# Mutating a minibinder against L-rhamnose mutarotase

The starting design was a helical minibinder of 84 residues, modelled with three of its helices against the enzyme L-rhamnose mutarotase.

Target sequence: MKRVGFLLKEREEYIEEYKTHHQNVWEEMKNALVKHGWNNYSLFIRSDGLLFGYFEARESFPKCLDGMSKERINTKWQEVMSPYFEVLESSAPDQSMVELEEVFHLD

Starting binder: LRERLLRVREIMKGSPDRRVFAVANLIAQYIVDNGLVDVDRSDPDELFERFYERYGDTTGRLGFTRAQARAILDEFRRILRALQ

Computed backbone of the complex, before any changes:
Amino acid sequence: MKRVGFLLKEREEYIEEYKTHHQNVWEEMKNALVKHGWNNYSLFIRSDGLLFGYFEARESFPKCLDGMSKERINTKWQEVMSPYFEVLESSAPDQSMVELEEVFHLD
Amino acid sequence: LRERLLRVREIMKGSPDRRVFAVANLIAQYIVDNGLVDVDRSDPDELFERFYERYGDTTGRLGFTRAQARAILDEFRRILRALQ
């Protein structure tokens, strides 16, 4: 498995709406994430809307993202989430994730 | 029209249930995507049926019944008419 850290930016005015949707993530959405190799997945948010994600990819971040792009449930999820991010009409929020470089690891 | 739709959405953000804002977003998106230039004069039953065909499943996953989704659309339309 590969450790993946990424950043994304939420619109500050919609942080609470974003958090509300994550209190009860849809079962089918969670099943899709597991299916496509999103292991030990956590999301963290800073008060200014900076979102940090960490997960352990089965193969790679691009393959995990590609798997989700084919799931109808993910399309519906992105439609709900899109107003909370500054997302251009041509991209969903998960297309704007910025991968971070790992600089240290301790088991 | 886009500006009015976004304004309605922002007014509906004031709802006690924050998930209402998500449905208001879907309504605005539906109107834009389908080029509905005269939403104010459209048949509300017909508009709801078309909206619900597209987004009914998503509104259900957000925790709303069909009747609740209709009420949100009716409120959206009421606010939209008030902004003319």
């Amino acid at each position: 498995m590969k450790r993946v850290g990424f950043l994304l930016k939420e619109r500050e005015e919609y942080i609470e709406e974003y958090k509300t949707h994550h209190q009860n993530v849809w079962e089918e959405m969670k099943n899709a994430l597991v299916k496509h190799g999103w292991n030990n997945y956590s999301l963290f948010i800073r008060s200014d809307g900076l979102l940090f994600g960490y997960f352990e990819a089965r193969e790679s971040f691009p393959k995990c993202l590609d798997g989700m792009s084919k799931e109808r449930i993910n399309t519906k999820w992105q439609e709900v989430m899109s107003p909370y991010f500054e997302v251009l009409e041509s991209s969903a929020p998960d297309q704007s994730m910025v991968e971070l470089e790992e600089v240290f690891h301790l088991d | 029209l886009r500006e009015r739709l976004l304004r309605v959405r922002e007014i509906m953000k004031g709802s006690p249930d924050r998930r209402v804002f998500a449905v208001a977003n879907l309504i605005a998106q539906y109107i834009v995507d389908n080029g509905l230039v005269d939403v104010d004069r459209s048949d509300p039953d017909e508009l709801f049926e078309r909206f619900y065909e597209r987004y009914g499943d998503t509104t259900g996953r957000l925790g709303f019944t069909r009747a609740q989704a209709r009420a949100i659309l009716d409120e959206f339309r009421r606010i939209l008419r008030a902004l003319q």

On the binder's first helix, Arg9, Glu10 and Lys13 gathered around the target's Tyr14, while Arg2 reached the target's Glu89. The second helix laid Arg18 against the target's Glu17, Phe21 against its Tyr14 and Tyr84, and Asn25 against its Pro83. The third helix formed salt bridges to the target's Glu28, Lys76 and Glu79 and covered its nonpolar Trp26, Ile73 and Val80.

All structures and binding effects here were computed, and only experiments could confirm them. Each step mutated the parent sequence, meaning the best design up to that point.

1. Ala22Tyr replaced a small residue on the second helix that only grazed the target's His21, Val80 and Tyr84. After this mutation, the binder was predicted to hold the target more loosely than the parent sequence did. The variant could not be placed reliably, but a tyrosine ring may simply have been too big for the space. Alanine stayed.

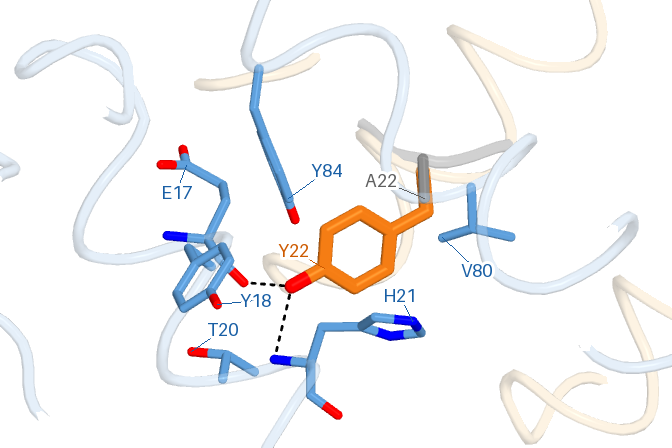
Ala22Tyr, with the old side chain in gray, the new one in orange and target residues, including His21, Val80 and Tyr84, in blue. Each close-up shows one of several predicted models, with close polar atoms joined by dashes; some don't hold up in repeat predictions, and the text doesn't count them.

2. Leu62Gln changed a third-helix leucine that rested against the target's Val80. With glutamine there, predicted binding was far worse, and the mutation was dropped. No dependable bound arrangement emerged. A likely explanation is that an amide on a nonpolar surface gives up hydrogen bonds to water and gets little in return.

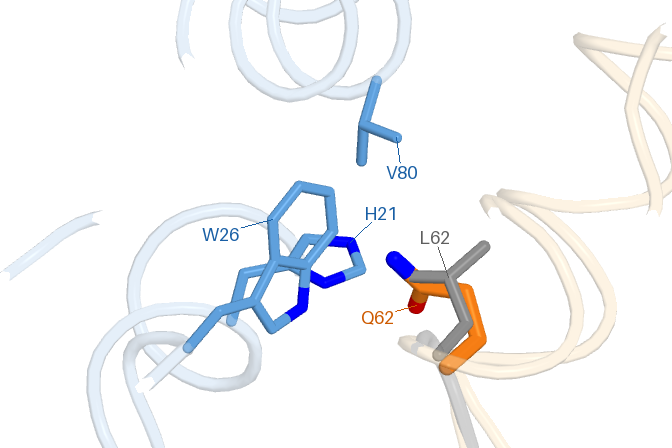
Leu62Gln, laid onto the earlier design's pose, with the target's His21, Trp26 and Val80.

3. Arg2Asn altered the first-helix residue that formed a salt bridge with the target's Glu89. In silico, the variant's affinity fell far below that of the parent sequence, so arginine remained. The binder's position became uncertain. Short and neutral, asparagine probably could not replace either the reach or the charge of arginine at this target loop.

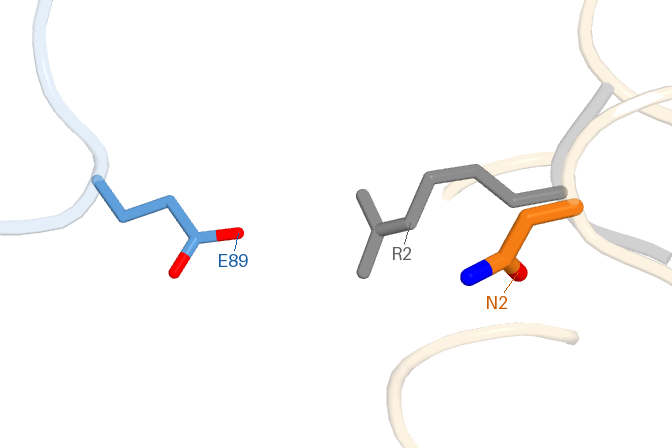
Arg2Asn, superimposed on the earlier design's pose, with the target's Glu89.

4. Arg61Leu changed a third-helix residue that lay against the target's Trp26 and Ile73 and hydrogen-bonded to Trp26 through its backbone. The arginine also paired with the target's Glu28 and sat near its positively charged Lys76. The modelled binder held on far more tightly, and this variant became the parent sequence. Leucine kept the backbone bond and both nonpolar contacts, which suggests that relieving repulsion from Lys76 and matching a greasy patch outweighed the lost salt bridge. Elsewhere, binder Lys13 gained a salt bridge to the target's Glu17 but lost its snug fit there and its bond to the target's Glu13 backbone. Binder Glu10 also sat less closely against the target's Tyr14.

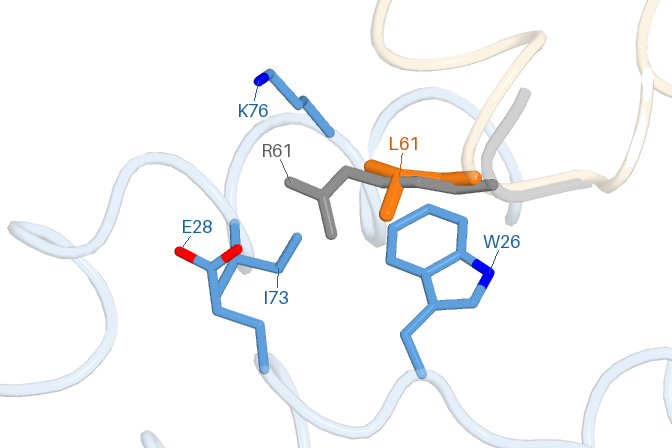
Arg61Leu with the target's Trp26, Glu28, Ile73 and Lys76.

5. Leu61Val replaced that same leucine, which touched the target's Trp26 and Ile73. Computed binding was far worse, and leucine was retained. There was no trustworthy model of the complex, but being nonpolar was evidently not enough. Valine is shorter and branches next to the backbone, so it may have fallen short of the patch or suited the helix less well.

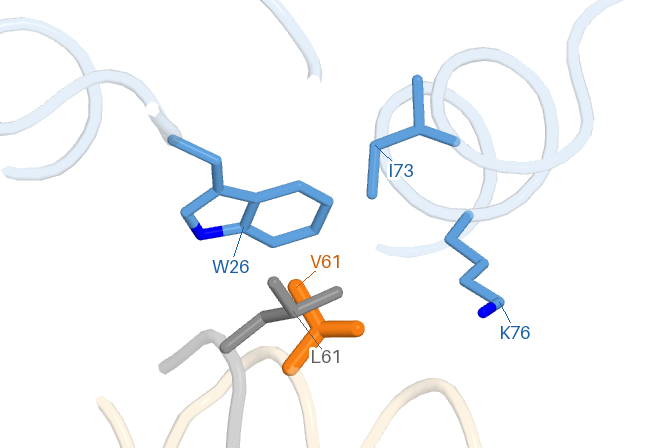
Leu61Val with the target's Trp26, Ile73 and Lys76.

6. Lys13Arg and Arg18Lys came together. Binder Lys13 had touched the target's Tyr14, Arg18 had lain along the target's Glu16, Glu17 and Thr20, and both had formed salt bridges with Glu17. Predicted affinity improved over the parent sequence, and both mutations were carried forward. The salt bridges survived, with Arg13 adding a hydrogen bond to the backbone of the target's Glu13 and Lys18 letting go of Glu16. Farther off, binder Leu6 gained contact with the target's Val87 and Leu88, and binder Gln29 with Leu88. The extra bond and packing may have helped, but neither mutation can be credited alone.

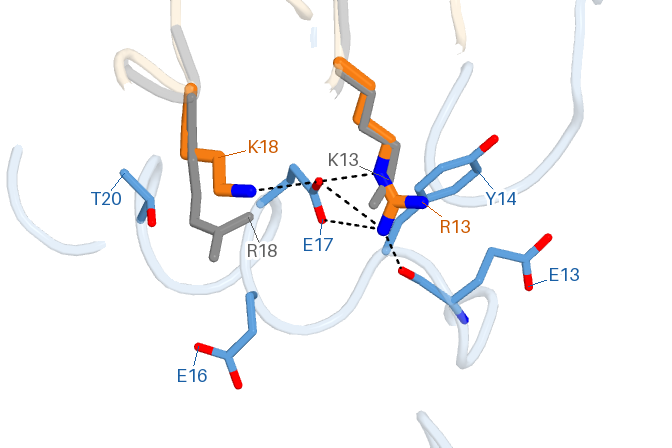
Lys13Arg and Arg18Lys with the target's Glu13, Tyr14, Glu16, Glu17 and Thr20.

7. Leu6Ile and Asp57Ala changed a first-helix leucine touching the target's Val87 and Leu88 and a third-helix aspartate paired with the target's Lys76. The resulting binder was expected to grip far more loosely and was set aside. Ile6 made no lasting contact, and Ala57 hardly reached Lys76. Binder Gln29 and Val32 also came away from Leu88, and Gln29 lost a hydrogen bond to the target's Glu89 backbone. The missing salt bridge, the looser hold on the loop or both could have been responsible.

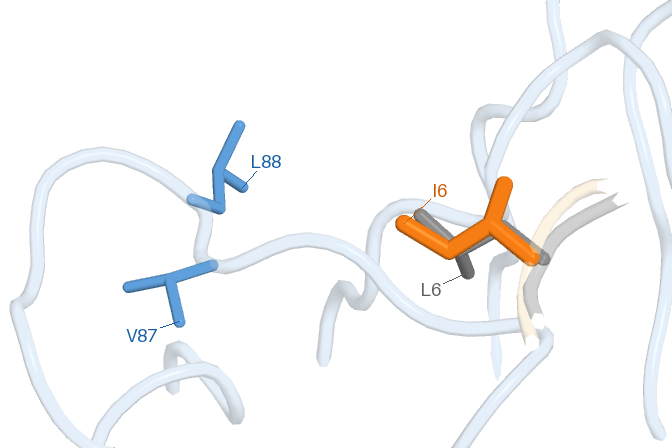
Leu6Ile with the target's Val87 and Leu88.

8. Asp33Gln replaced a second-helix residue that just brushed the target's Ser90. Under this mutation, predicted binding was better, and the variant became the parent sequence. Glutamine touched Ser90 just as lightly, while binder Leu6 lost contact with the target's Val87 and binder Val32 with its Leu88. The contacts therefore did not explain the gain. One possibility is that glutamine, which generally suits helices better than aspartate, steadied the binder itself.

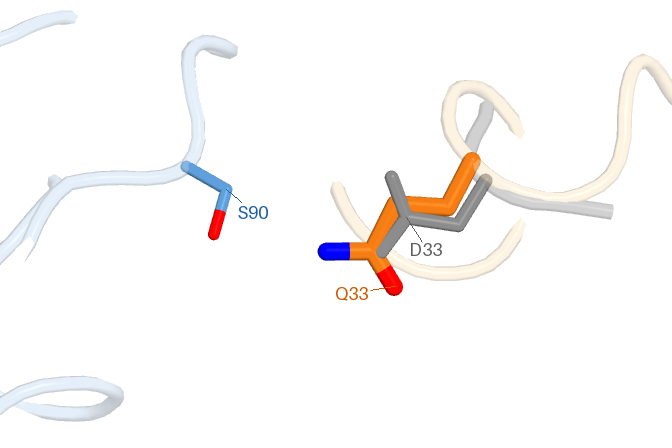
Asp33Gln with the target's Ser90.

9. Leu6Trp put a large aromatic side chain where leucine leaned on the target's Leu88. Computed affinity declined sharply relative to the parent sequence, which was kept. Tryptophan found no stable contact, and binder Arg2 lost its own contact with Leu88, although binder Leu62 gained one with the target's Trp26. The rigid ring probably fitted poorly beside the loop.

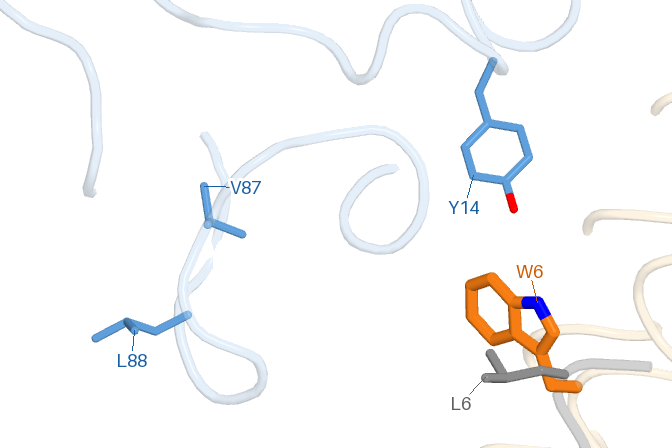
Leu6Trp with the target's Tyr14, Val87 and Leu88.

10. Glu10Asp shortened a first-helix side chain that hydrogen-bonded to the target's Tyr14. The binder's predicted hold became far weaker, so glutamate stayed. Aspartate only skimmed Tyr14 and no longer made the bond. Since the charge was unchanged, the loss of one carbon's worth of reach was the likely cause.

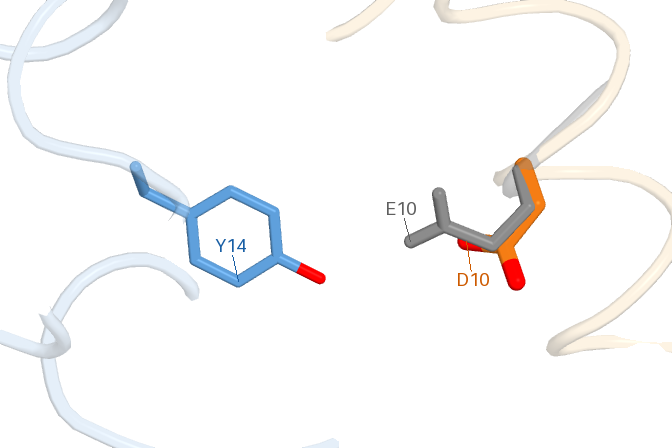
Glu10Asp with the target's Tyr14.

11. Ala28Ser added a hydroxyl to a second-helix residue in faint contact with the target's Leu88. Modelled binding was far worse, and the mutation was discarded. Serine made no persistent contact, and binder Arg2 and Leu6 both parted from Leu88. A polar group may have unsettled this nonpolar cluster, or serine may have weakened the helix supporting it.

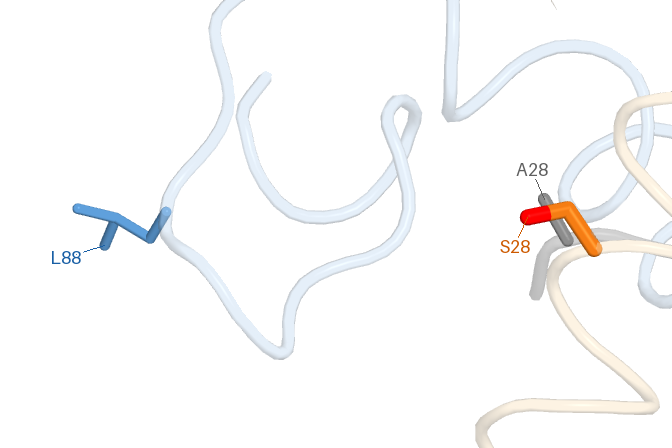
Ala28Ser with the target's Leu88.

12. Arg9Tyr and Arg13Ile replaced two first-helix arginines. Arg9 had hydrogen-bonded to the target's Tyr14, while Arg13 had touched that ring and bonded to the target's Glu17 and Glu13 backbone. In silico, affinity dropped steeply, and neither mutation was kept. Tyr9 preserved the hydrogen bond and nestled among the target's Tyr14, Tyr84 and Phe85, but Ile13 retained only the Tyr14 contact. Binder Asn25 and Leu26 gained contact with the target's Tyr84 and Glu79, respectively, while binder Phe21 left Tyr14. The added packing perhaps could not repay the lost polar bonds, though the two mutations' effects could not be separated.

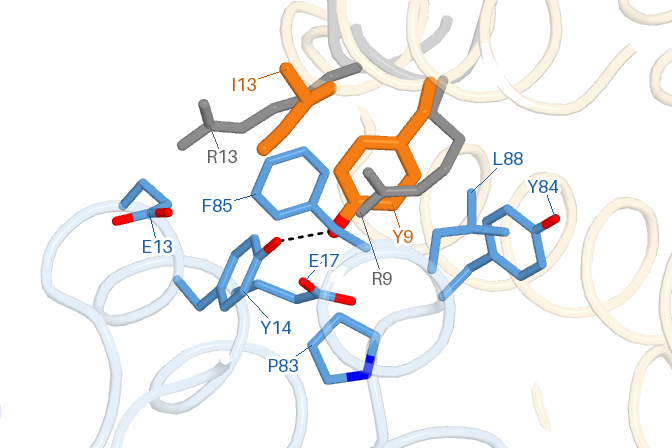
Arg9Tyr and Arg13Ile with target residues including Glu13, Tyr14, Glu17, Tyr84 and Phe85.

13. Leu6Met exchanged the leucine beside the target's Leu88 for an unbranched residue of similar size. The binder was predicted to hold on far more loosely, and leucine remained. As with tryptophan, the new side chain had no consistent contact, binder Arg2 left Leu88, and binder Leu62 picked up the target's Trp26. The position seemed to depend on leucine's particular shape as well as its greasiness.

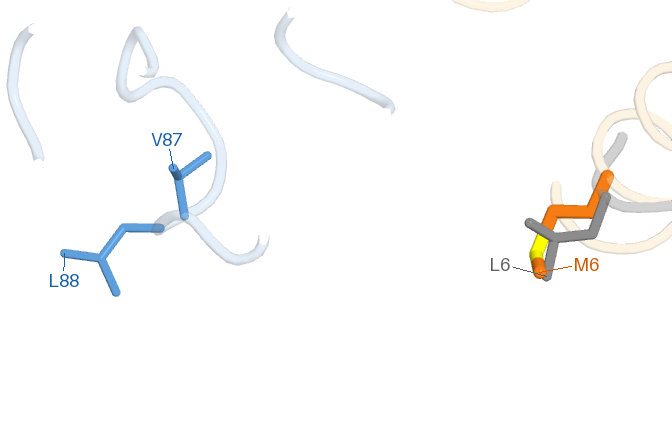
Leu6Met with the target's Val87 and Leu88.

14. Thr58Asn changed a third-helix residue that lightly touched the target's Trp26, Lys76 and Val80. With asparagine, computed binding was far worse, so threonine was kept. The variant had no reliable placement, leaving the cause uncertain. Threonine's compact, partly nonpolar side chain may have suited the edge of this patch better than an amide.

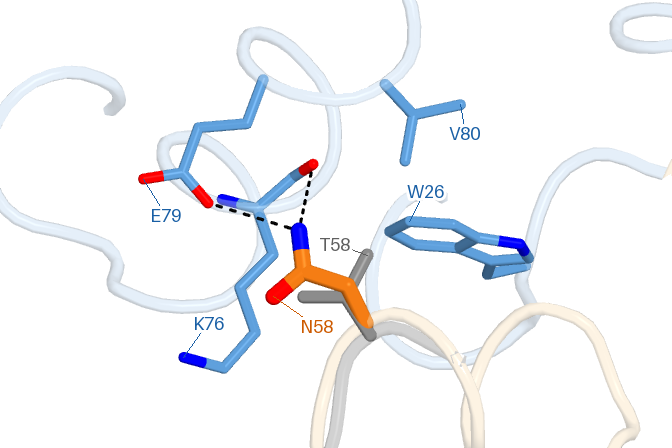
Thr58Asn with the target's Trp26, Lys76, Glu79 and Val80.

15. Asp57Ile put a nonpolar residue in place of the aspartate paired with the target's Lys76. The variant's predicted affinity was far below that of the parent sequence, and it went no further. Isoleucine lay against Lys76 but could not offset its charge. Made alone, this mutation pointed to the value of the salt bridge more directly than step 7 had.

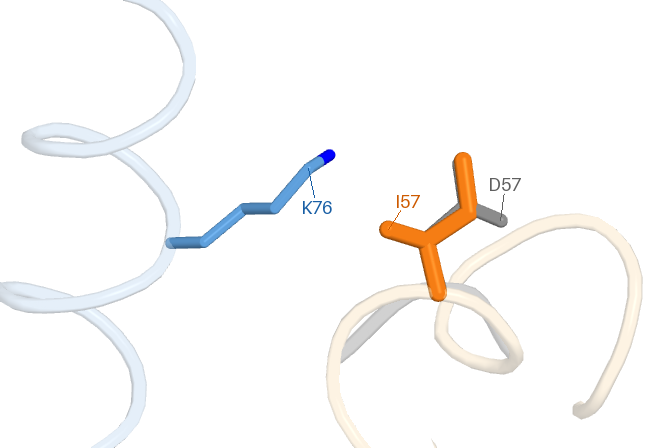
Asp57Ile with the target's Lys76.

16. Arg13Glu reversed the charge of the binder residue that engaged the target's Tyr14, Glu17 and Glu13 backbone. The modelled grip was far looser afterward, and arginine stayed. The new glutamate still touched Tyr14, but it lost the hydrogen bond and salt bridge and brought a negative charge close to Glu17. Repulsion probably added to the cost of the missing bonds.

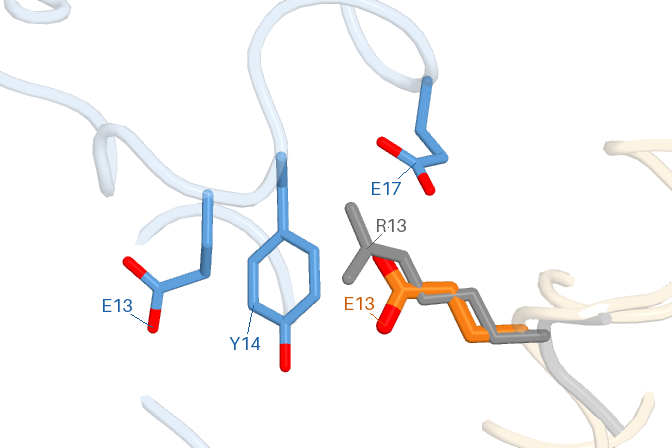
The binder's Arg13Glu with the target's Glu13, Tyr14 and Glu17.

17. Leu62Asn placed a small amide where leucine met the target's Val80. Binding was predicted to be far worse, and the parent sequence stood. The model left the bound orientation unresolved. Together with glutamine in step 2, the result suggested that this site needed a nonpolar side chain, since neither length of amide served.

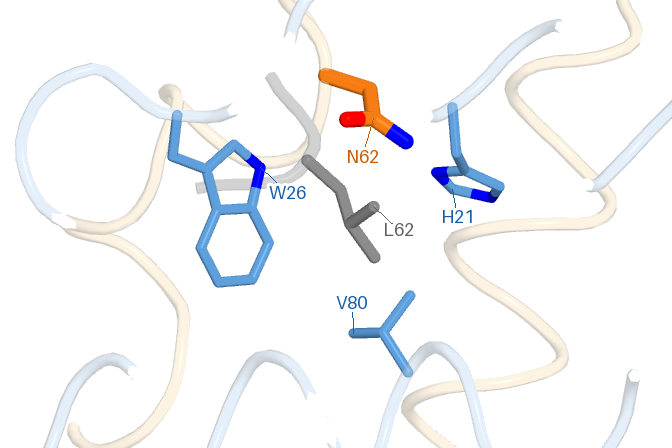
Leu62Asn with the target's His21, Trp26 and Val80.

18. Arg13Pro and Asn25His changed the arginine at the target's Glu13, Tyr14 and Glu17 and the asparagine resting on its Pro83. Computed affinity declined greatly, and both mutations were dropped. His25 kept the Pro83 contact, reached the target's Leu88 and hydrogen-bonded to its Ser82, whereas Pro13 made no sustained contact. Binder Glu10 settled against Tyr14, and binder Phe21 traded Glu17 for Pro83. Proline removed arginine's bonds and may have distorted the backbone, but histidine's own effect remained unknown.

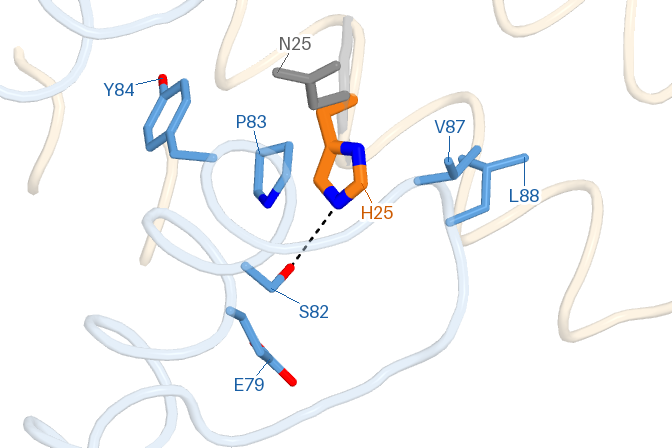
Asn25His with target residues including Ser82, Pro83 and Leu88.

The best design overall was the one from step 8, carrying Lys13Arg, Arg18Lys, Asp33Gln and Arg61Leu. Its predicted binding was far better than that of the starting design, and its interface was modelled with confidence.

Final binder: LRERLLRVREIMRGSPDKRVFAVANLIAQYIVQNGLVDVDRSDPDELFERFYERYGDTTGLLGFTRAQARAILDEFRRILRALQ

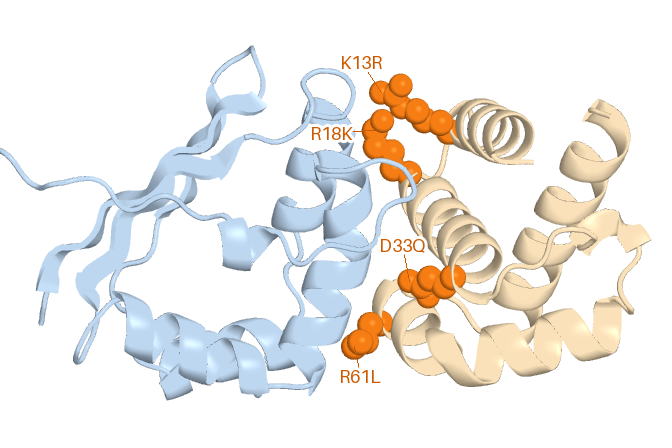
The final complex, with the target in pale blue, the binder in pale orange and side chains that differ from the start as orange spheres.

The predictions favored a binder that meets the target's nonpolar spots with leucines: Leu61 on Trp26 and Ile73, Leu62 on Val80, and Leu6, flanked by Arg2, on Leu88. Around these, they favored complementary charges, with binder Arg13 and Lys18 facing the target's Glu17 and binder Asp57 facing its Lys76. The target's Tyr14 was best served by long hydrogen-bonding side chains, the binder's Arg9 and Glu10. Binder Phe21 against the target's tyrosines, Asn25 on its Pro83 and Arg54 paired with its Glu79 completed the interface, though none was tested alone. At the rim, glutamine was preferred to aspartate at binder position 33.

On the binder, the predictions argued against polar amides at position 62, a shorter or positive residue at 61, and even a similar-sized substitute for leucine at 6. They also disfavored shortening positions 2 or 10, making 13 negative and removing the charge at 57. Light contact did not mean freedom to mutate, since Ala22, Ala28 and Thr58 each fared better than a larger or more polar replacement.